Shaping a nanobody against lactoylglutathione lyase

The target, lactoylglutathione lyase: MAEPQPATGLTDEVALSCCSDPDPSTKDFLLQQTMLRIKDPKKSLDFYTRVLGMTLIQKLDFPTMNFSLYFLAYEDKNDFPKDKNEKMAWVFSRKATLELTHNWGTENDETQSYHNGNSDPRGFGHIGIAVPDVYGACKRFEELGVKFVKKPDDGKMKGLAFIQDPDGYWIEILNPNKIAATISS

The starting nanobody: QVQLVESGGGLVQAGASLRLSCAASGSGVSVDDYVNGWYRQAPGKQRELVAAIAAGSNVTNYADSVKGRFTISRDRAKNMVYLQMNSLKPEDTAVYYCNFAEPTSIVLIESWGQGTQVTVSS

The predicted pose of the binder on its target:
């Protein structure tokens, strides 16, 4: 199952020795959000809702500061609390949300773009979306005109894809039930 | 860390003009990465927004009381933000503060200057 231990990187033993058991005070922590800056919310909202099937769970406007926040998640609109304060707590209790930050006016400047971290200077890489069928999802993405960095059969790692959102951020498309086979190929 | 230093305040007569400057410094700081704002605080009053420019664009917002009289601008090459104040009135008397904010969360990460006094006599 696991690959042979690396000659130069950390062994499994050393990597585990760098980890601690979680402090009990952190037992209810969760990874709540990842934030991406976006150029044009019309394009991004269309992509993440129509193409990727996420739901816009909260929009917040800060007109004195000329920006908006858009929170997206795999949630059902029918589960939104009715009470405004209760909804805010509910939104920030969801796991794995995507926060899109729109600085007003960037959509009107054809020369403006955000760096995606995958060229010099490197940093942020990508987010990942788990899907039950990578080939089926990617066939639909191709029909919808989605940009690919890697199609599922490109290169050595079959059954895994990378697509780009409207700002060029990379999104890994993977099947959790197929990952072991993909790594072994 | 962003460091902000205001200048250009002073005592002037009603109807006069002043130009406030805000010099930004710090490792890797570019004024265009932040919302750039001018705030003011008169004695006994709350600090209020005067003008702001969006991060990454030239979209501006002004308080109603200064529209048509004040203009906010930035100079990326010099890492400067300006407030041109025309047709000054006694009610514009306040300490003026430069503010840079990171619009990345519902909780803003802000940097503030020390302030510069503007006094408009009638």
């Amino acid at each position: 199952m696991a690959e042979p231990q690396p000659a130069t990187g950390l062994t499994d033993e050393v990597a585990l020795s760098c980890c601690s058991d979680p402090d009990p005070s952190t037992k209810d922590f969760l990874l709540q959000q990842t934030m991406l800056r976006i150029k044009d919310p019309k394009k991004s909202l269309d992509f993440y809702t129509r193409v990727l099937g996420m739901t816009l769970i909260q929009k917040l406007d800060f007109p004195t500061m000329n920006f908006s926040l858009y929170f997206l998640a795999y949630e059902d609109k029918n589960d939104f609390p009715k009470d405004k304060n209760e909804k805010m707590a509910w939104v920030f209790s969801r796991k794995a949300t995507l926060e899109l930050t729109h600085n007003w006016g960037t959509e009107n400047d054809e020369t403006q773009s955000y760096h995606n971290g995958n060229s010099d200077p490197r940093g942020f890489g990508h987010i990942g979306i788990a899907v039950p069928d990578v080939y089926g999802a990617c066939k639909r993405f191709e029909e919808l005109g989605v940009k690919f960095v890697k199609k599922p059969d490109d290169g050595k790692m079959k059954g895994l894809a990378f697509i780009q959102d409207p700002d060029g951020y990379w999104i890994e498309i993977l099947n959790p039930n197929k990952i072991a086979a993909t790594i072994s190929s | 860390q962003v460091q902000l230093v205001e200048s250009g305040g002073g005592l002037v007569q009603a109807g006069a003009s002043l130009r406030l400057s805000c010099a930004a410094s710090g490792s890797g700081v570019s004024v265009d990465d932040y919302v750039n704002g001018w705030y003011r605080q008169a004695p006994g009053k709350q600090r209020e927004l005067v003008a702001a420019i969006a991060a990454g664009s030239n979209v501006t917002n002004y308080a109603d009381s200064v529209k048509g009289r004040f203009t906010i601008s930035r100079d990326r090459a010099k890492n400067m933000v300006y407030l041109q104040m025309n047709s000054l009135k006694p009610e514009d008397t306040a300490v003026y503060y430069c503010n840079f904010a990171e619009p990345t969360s519902i909780v803003l990460i802000e940097s503030w200057g020390q302030g510069t006094q503007v006094t408009v006599s009638s």

The site is built from strands and loops. The target's Met35, Leu60, Phe62, Met65, Phe67, Phe71 and Phe92 offer hydrophobic surface, which the nanobody approaches mainly with its CDR3 loop. CDR2 faces a more polar stretch around the target's Asn66, Asn103 and Trp104. Numbering is sequential along each chain, with no antibody scheme.

All structures and outcomes here are computed predictions, not laboratory measurements. Each variant mutates the baseline, the best nanobody so far, and is compared with it.

Changing proline 103 to glycine and leucine 108 to serine is predicted to destabilize the complex. Both original CDR3 residues rest on the target's Phe67, and the leucine also covers Met65. The glycine gains a backbone hydrogen bond to the target's Asn103, but the serine only grazes the hydrophobic pair. The lost packing probably outweighs the new bond.

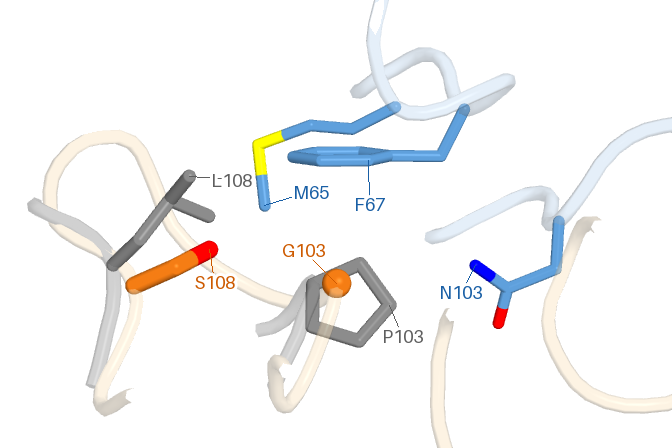
Proline 103 to glycine and leucine 108 to serine near the target's Met65, Phe67 and Asn103, with old side chains gray, new ones orange and target residues blue. Dashes in these pictures mark polar contacts in a single prediction; some don't hold up in repeat predictions, and the text doesn't count them.

The next variant takes alanine 54 to tyrosine, alanine 55 to asparagine and isoleucine 106 to valine, and is expected to be a much weaker binder. The alanines sit against the target's Asn66 and Asn103, while the isoleucine reaches Phe62 and Phe92. No reliable binding pose emerges, so crowding in CDR2 is only a guess.

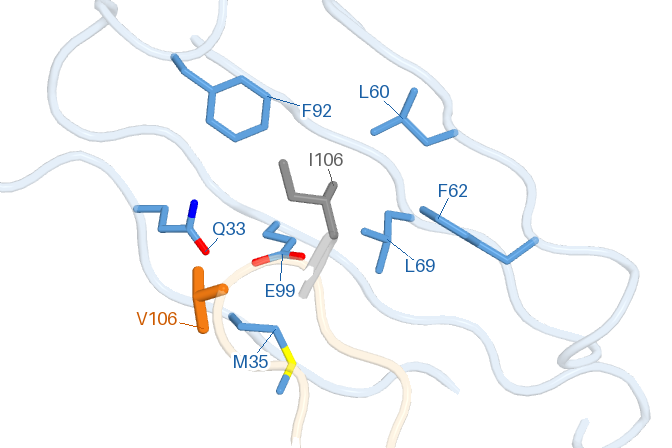
Isoleucine 106 to valine, overlaid on the baseline pose, near the target's Leu60, Phe62 and Phe92.

Asparagine 99 to tyrosine with proline 103 to leucine is predicted to destabilize the complex severely. The asparagine only brushes the target's Met65, whereas the proline lies on Phe67. Leucine is hydrophobic too, but lacks the ring that restrains the backbone. The variant cannot be placed with confidence, leaving the cause open.

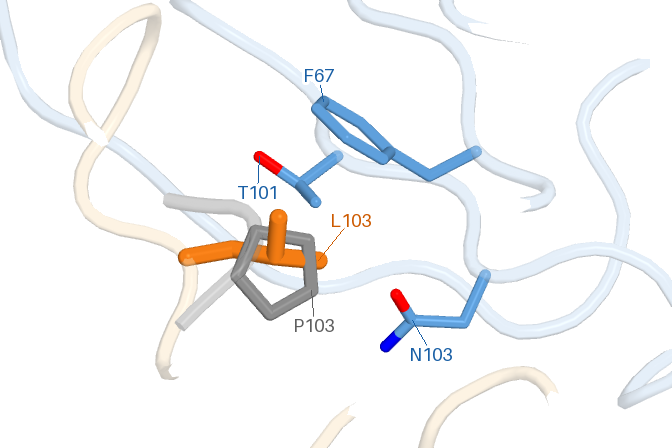
Proline 103 to leucine beside the target's Phe67, Thr101 and Asn103.

Isoleucine 53 to threonine and leucine 108 to proline together are predicted to stabilize the complex. Where the isoleucine hardly meets the target's Asn66, the threonine forms a backbone hydrogen bond to it. The proline keeps the packing on the target's Met65 and Phe67, and may stiffen CDR3. The binder's Asn61 also gains a hydrogen bond to Asn66, and its Ala101 settles against Met65. This becomes the baseline.

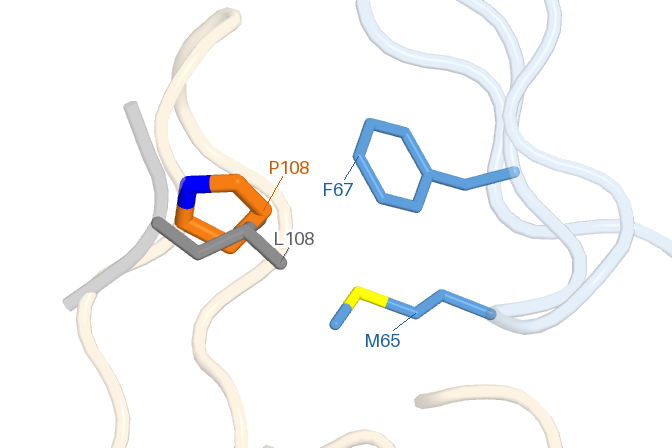
Leucine 108 to proline next to the target's Met65 and Phe67.

With aspartate 33 to asparagine, glycine 56 to asparagine and valine 59 to histidine, the nanobody is expected to be a stronger binder. The glycine merely skims the target's Thr106 and Gln112, but its replacement hydrogen bonds to Asn103 and Tyr114 and leans on the tyrosine. An amide suits these partners because it both donates and accepts hydrogen bonds. The histidine keeps valine's contacts with the target's Asn66 and Trp104, and binder position 33 makes no lasting contact either way. All three mutations are carried forward.

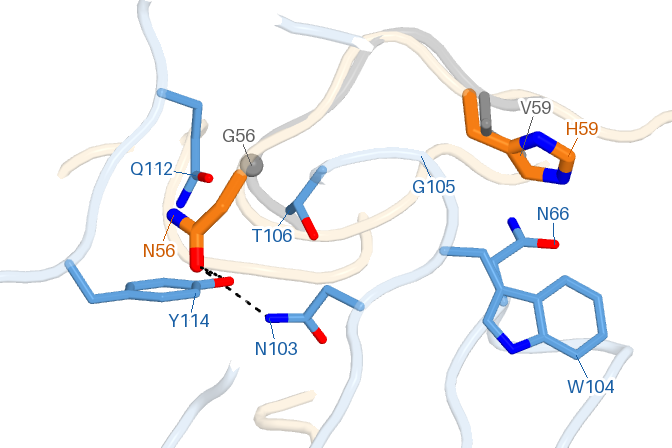
Valine 59 to histidine and glycine 56 to asparagine among the target's Asn66, Asn103, Trp104 and Tyr114.

Mutating threonine 104 to serine and serine 105 to tryptophan is predicted to destabilize the complex greatly. The serine lacks threonine's methyl group and no longer presses on the target's Met35. The tryptophan only grazes the target's Phe67, so its large ring adds bulk without finding useful packing.

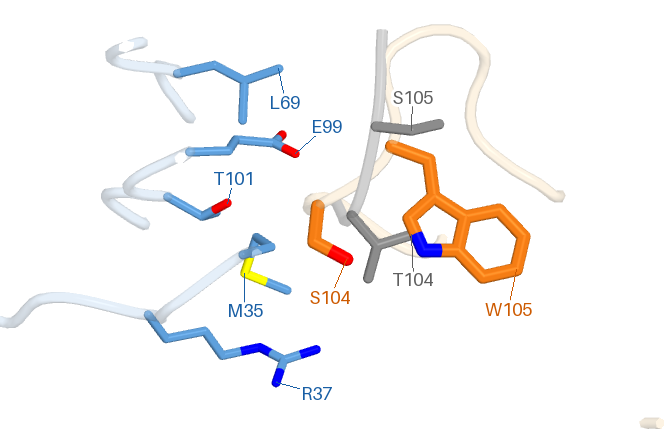
Serine 105 to tryptophan and threonine 104 to serine near the target's Met35, Arg37 and Leu69.

Asparagine 56 to glycine, histidine 59 to serine and isoleucine 106 to leucine give what is expected to be a far weaker binder. The leucine still meets the target's Phe92, but CDR2 loosens. Hydrogen bonds to the target's Asn103 and Tyr114 vanish, the serine scarcely reaches Asn66 or Trp104, and the binder's Thr53 loses its bond to Asn66.

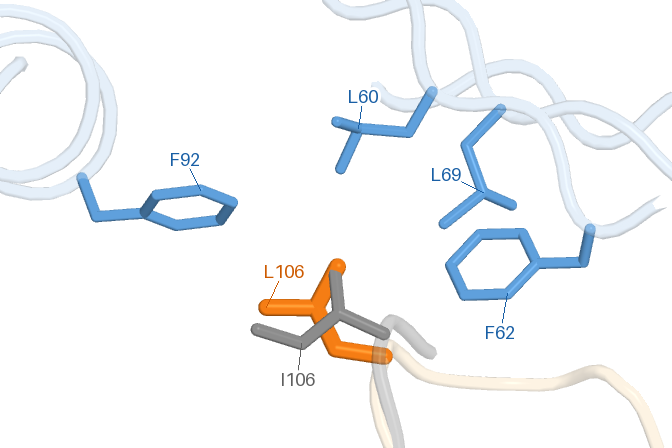
Isoleucine 106 to leucine among the target's Leu60, Phe62, Leu69 and Phe92.

A variant with alanine 52 to serine, histidine 59 to valine and proline 103 to arginine is predicted to destabilize the complex. The serine adds hydrogen bonds to the target's Asn66 and Thr64 backbone, and the other two keep their packing partners. The apparent cost lies elsewhere: the binder's Asn56 and Asn61 lose bonds to Tyr114 and Asn66, respectively, and its Pro108 slips off Phe67.

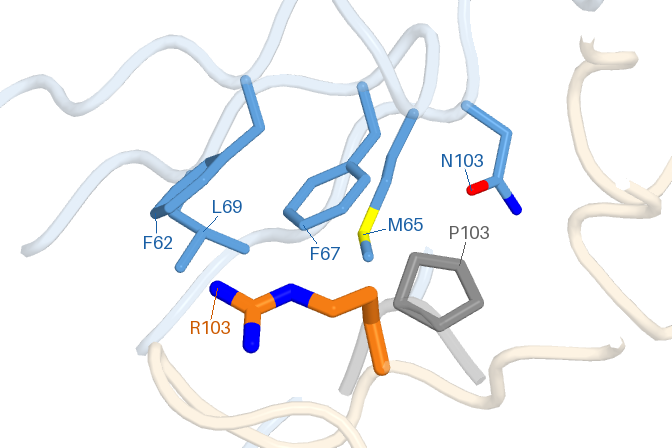
Proline 103 to arginine near the target's Phe62, Met65 and Phe67.

A much weaker binder is expected from asparagine 56 to tryptophan, histidine 59 to valine and threonine 104 to tyrosine. Large aromatic rings replace the amide that bonds to the target's Asn103 and Tyr114 and the compact side chain on Met35. They may not fit, but there is no dependable pose to check.

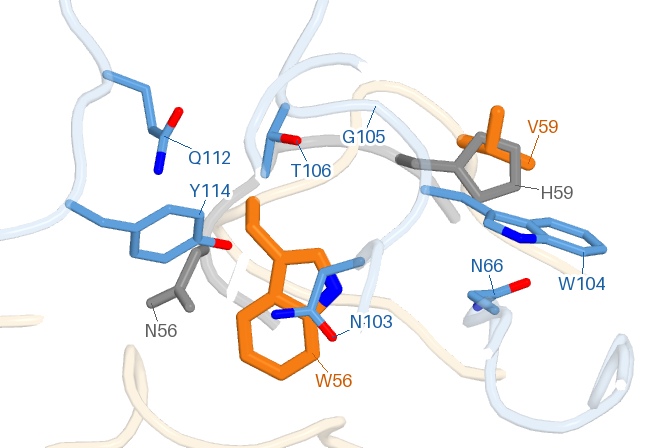
Asparagine 56 to tryptophan and histidine 59 to valine, overlaid on the baseline pose, near the target's Asn66, Trp104 and Tyr114.

Combining alanine 54 to glycine, asparagine 56 to tyrosine and serine 105 to glycine is predicted to destabilize the complex. Without its methyl group, binder position 54 has little hold on the target's Asn66. The tyrosine lies against the target's Tyr114 but makes neither of asparagine's hydrogen bonds. Binder position 105 stays marginal, though two new glycines may make the loops floppier.

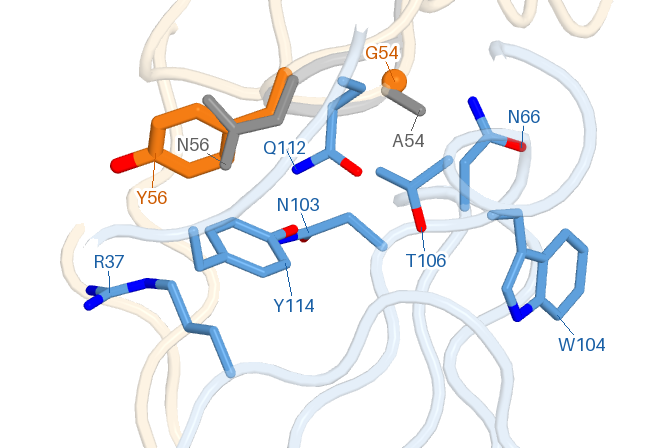
Asparagine 56 to tyrosine and alanine 54 to glycine near the target's Asn66, Asn103 and Tyr114.

Alanine 54 to aspartate, proline 103 to leucine and threonine 104 to serine are together expected to make a far weaker binder. The original residues rest on the target's Asn66, Phe67 and Met35, respectively, so three packing points change at once. No convincing pose remains to show which matters most.

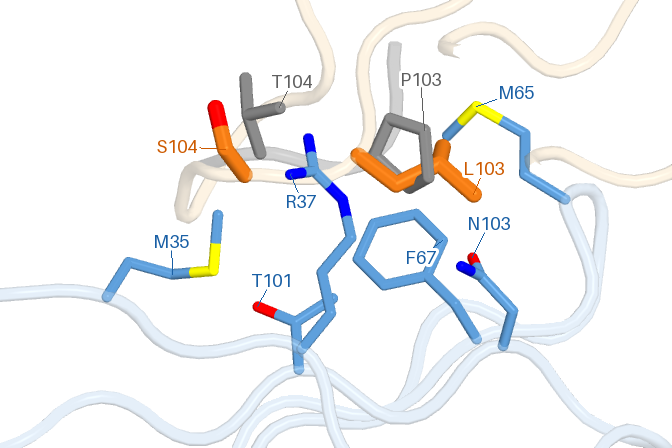
Proline 103 to leucine and threonine 104 to serine beside the target's Met35 and Phe67.

Changing alanine 55 to serine, asparagine 61 to serine and serine 105 to proline is predicted to destabilize the complex sharply. The alanine sits on the target's Asn103, and the asparagine bonds to Asn66. Serine may be too short for that bond, and proline may bend CDR3 awkwardly, but the pose is too uncertain to tell.

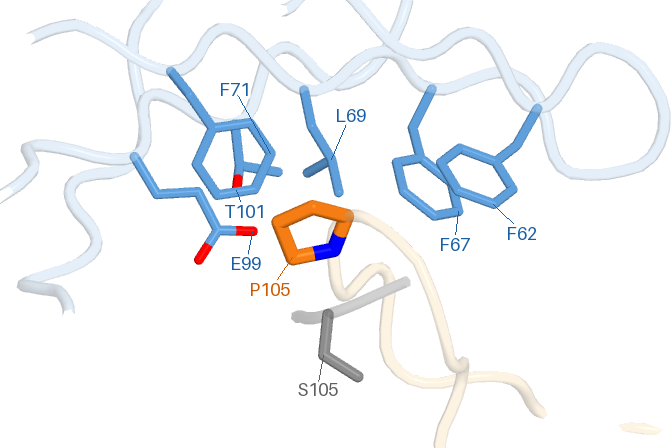
Serine 105 to proline, overlaid on the baseline pose, near the target's Phe67, Leu69 and Glu99.

Asparagine 56 to glycine, histidine 59 to valine and threonine 104 to valine leave predicted stability about unchanged, and the baseline stays. The hydrogen bonds to the target's Asn103 and Tyr114 disappear, while the valines maintain packing on Asn66, Trp104 and Met35. Either those bonds are worth less than they appear, or a fully nonpolar side chain against Met35 makes up for them.

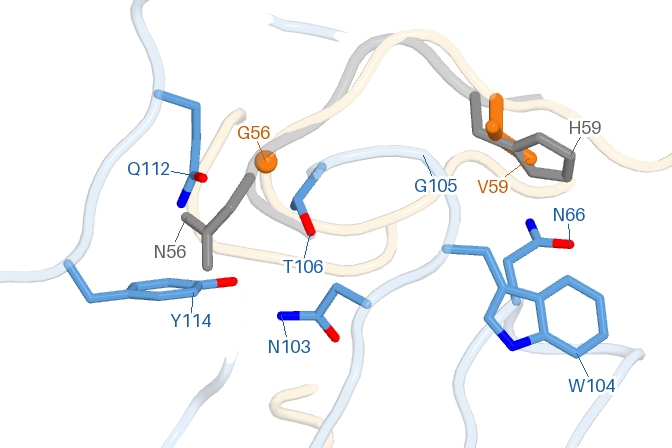
Histidine 59 to valine and asparagine 56 to glycine near the target's Asn66, Asn103, Trp104 and Tyr114.

Threonine 53 to tyrosine with proline 108 to lysine is expected to yield a much weaker binder, with no trustworthy pose. The threonine provides a backbone bond to the target's Asn66, and the proline covers Met65 and Phe67. A charged, flexible lysine seems ill suited to that oily surface, although the bulky tyrosine could also be responsible.

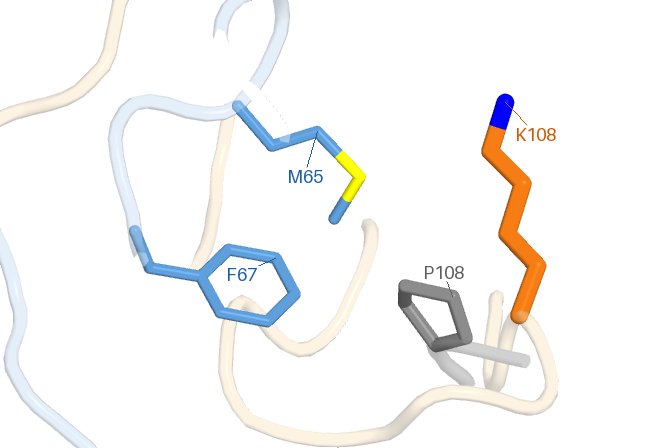
Proline 108 to lysine next to the target's Met65 and Phe67.

Valine 35 to alanine, threonine 104 to valine and isoleucine 109 to proline are predicted to stabilize the complex. The alanine in CDR1 still touches the target's Met65. The new valine stays on the target's Met35, exchanging a hydroxyl for a methyl that suits methionine. The proline makes no stable contact but may help shape CDR3, since the binder's Ile106 now reaches Phe71 and its Pro108 reaches Phe62. This variant becomes the baseline.

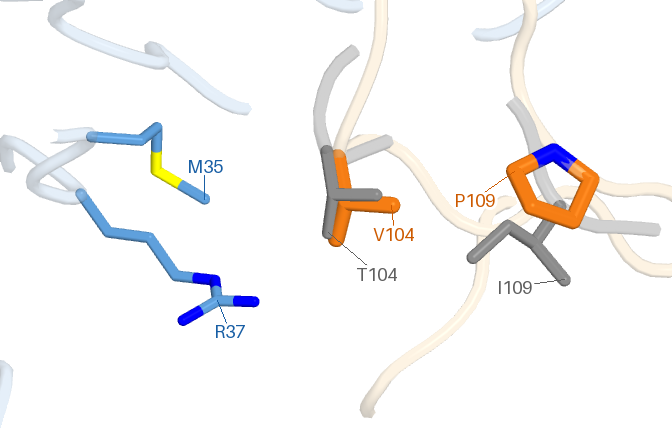
Threonine 104 to valine and isoleucine 109 to proline, with the target's Met35 and Arg37.

Pairing asparagine 56 to tyrosine with proline 108 to glutamate is predicted to destabilize the complex substantially. The tyrosine again keeps contact with the target's Tyr114 without the hydrogen bonds. The glutamate retains Met65 but loses Phe62 and Phe67, plausibly because its charge is unwelcome there. The binder's Ile106 trades Phe71 for Phe62, and its Glu110 leaves Met65.

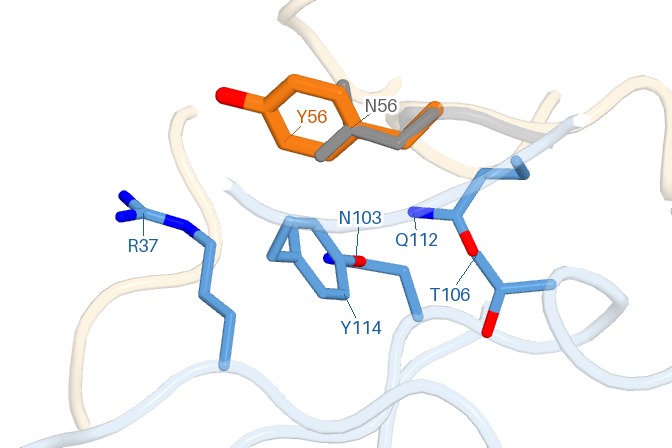
Asparagine 56 to tyrosine near the target's Asn103, Gln112 and Tyr114.

With alanine 54 to asparagine and alanine 55 to arginine, a far weaker binder is expected. Both alanines lie close against the target, at Asn66 and Asn103, and their larger replacements produce no credible pose. This part of CDR2 probably has little room to spare.

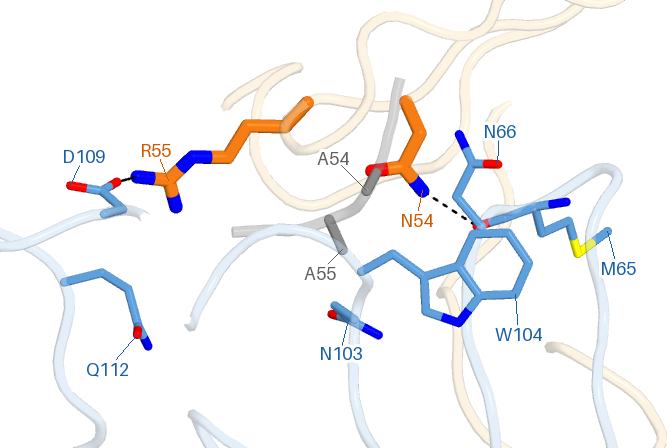
Alanine 54 to asparagine and alanine 55 to arginine near the target's Asn66, Asn103 and Trp104.

Threonine 53 to isoleucine, alanine 54 to serine and isoleucine 106 to leucine are predicted to destabilize the complex. The leucine preserves packing on the target's Leu60, Phe71 and Phe92, and the serine finds a hydrogen bond to the Trp104 backbone. However, the backbone bond from binder position 53 to Asn66 is gone, which may explain the decline.

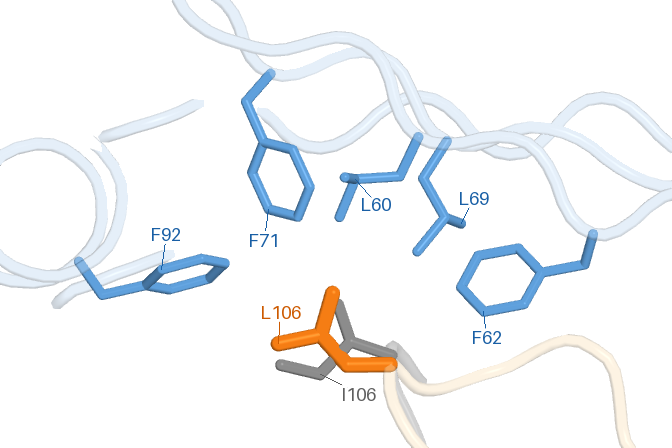
Isoleucine 106 to leucine among the target's Leu60, Phe71 and Phe92.

The best design overall is the baseline formed by adding Ala35, Val104 and Pro109, which also carries Asn33, Thr53, Asn56, His59 and Pro108. Its interface is predicted with confidence, and it is expected to be a much stronger binder than the starting nanobody.

The final sequence: QVQLVESGGGLVQAGASLRLSCAASGSGVSVDNYANGWYRQAPGKQRELVAATAANSNHTNYADSVKGRFTISRDRAKNMVYLQMNSLKPEDTAVYYCNFAEPVSIVPPESWGQGTQVTVSS

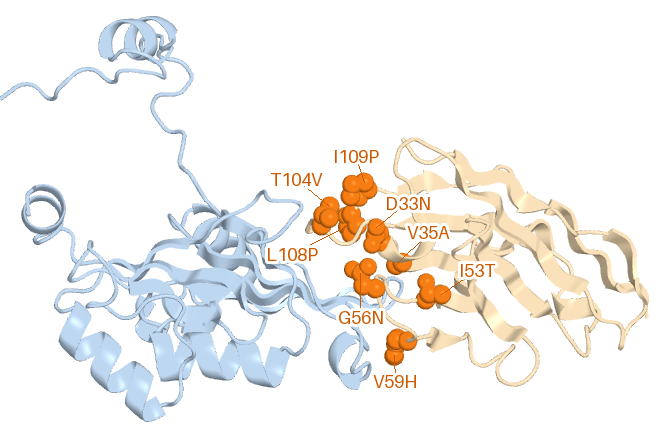
The whole final complex, with the target pale blue, the binder pale orange and side chains that differ from the start as orange spheres.

Because mutations always come in groups, no single residue's contribution is certain. In CDR3, the predictions favor compact nonpolar side chains: Pro103 on the target's Phe67, Val104 on Met35, Ile106 against Leu60, Phe71 and Phe92, and Pro108 across Phe62, Met65 and Phe67. The binder's Ala35, Ala101 and Glu110 help surround the target's Met65.

In CDR2, they favor a close fit with well-placed hydrogen bonds. The binder's Thr53 and Asn61 hold the target's Asn66, its Ser57 bonds to the Trp104 backbone, and its Asn56 links to Asn103 and Tyr114, though that link may be dispensable. Binder positions 54 and 55 do best as alanine, and histidine or valine at 59 provides enough bulk to cover the target's Trp104.

The predictions argue against enlarging binder positions 54 and 55, placing aromatic rings at 56, or replacing Pro103 or Ser105. They also disfavor serine or a charged residue at 108, where this target appears to want its hydrophobic surface covered.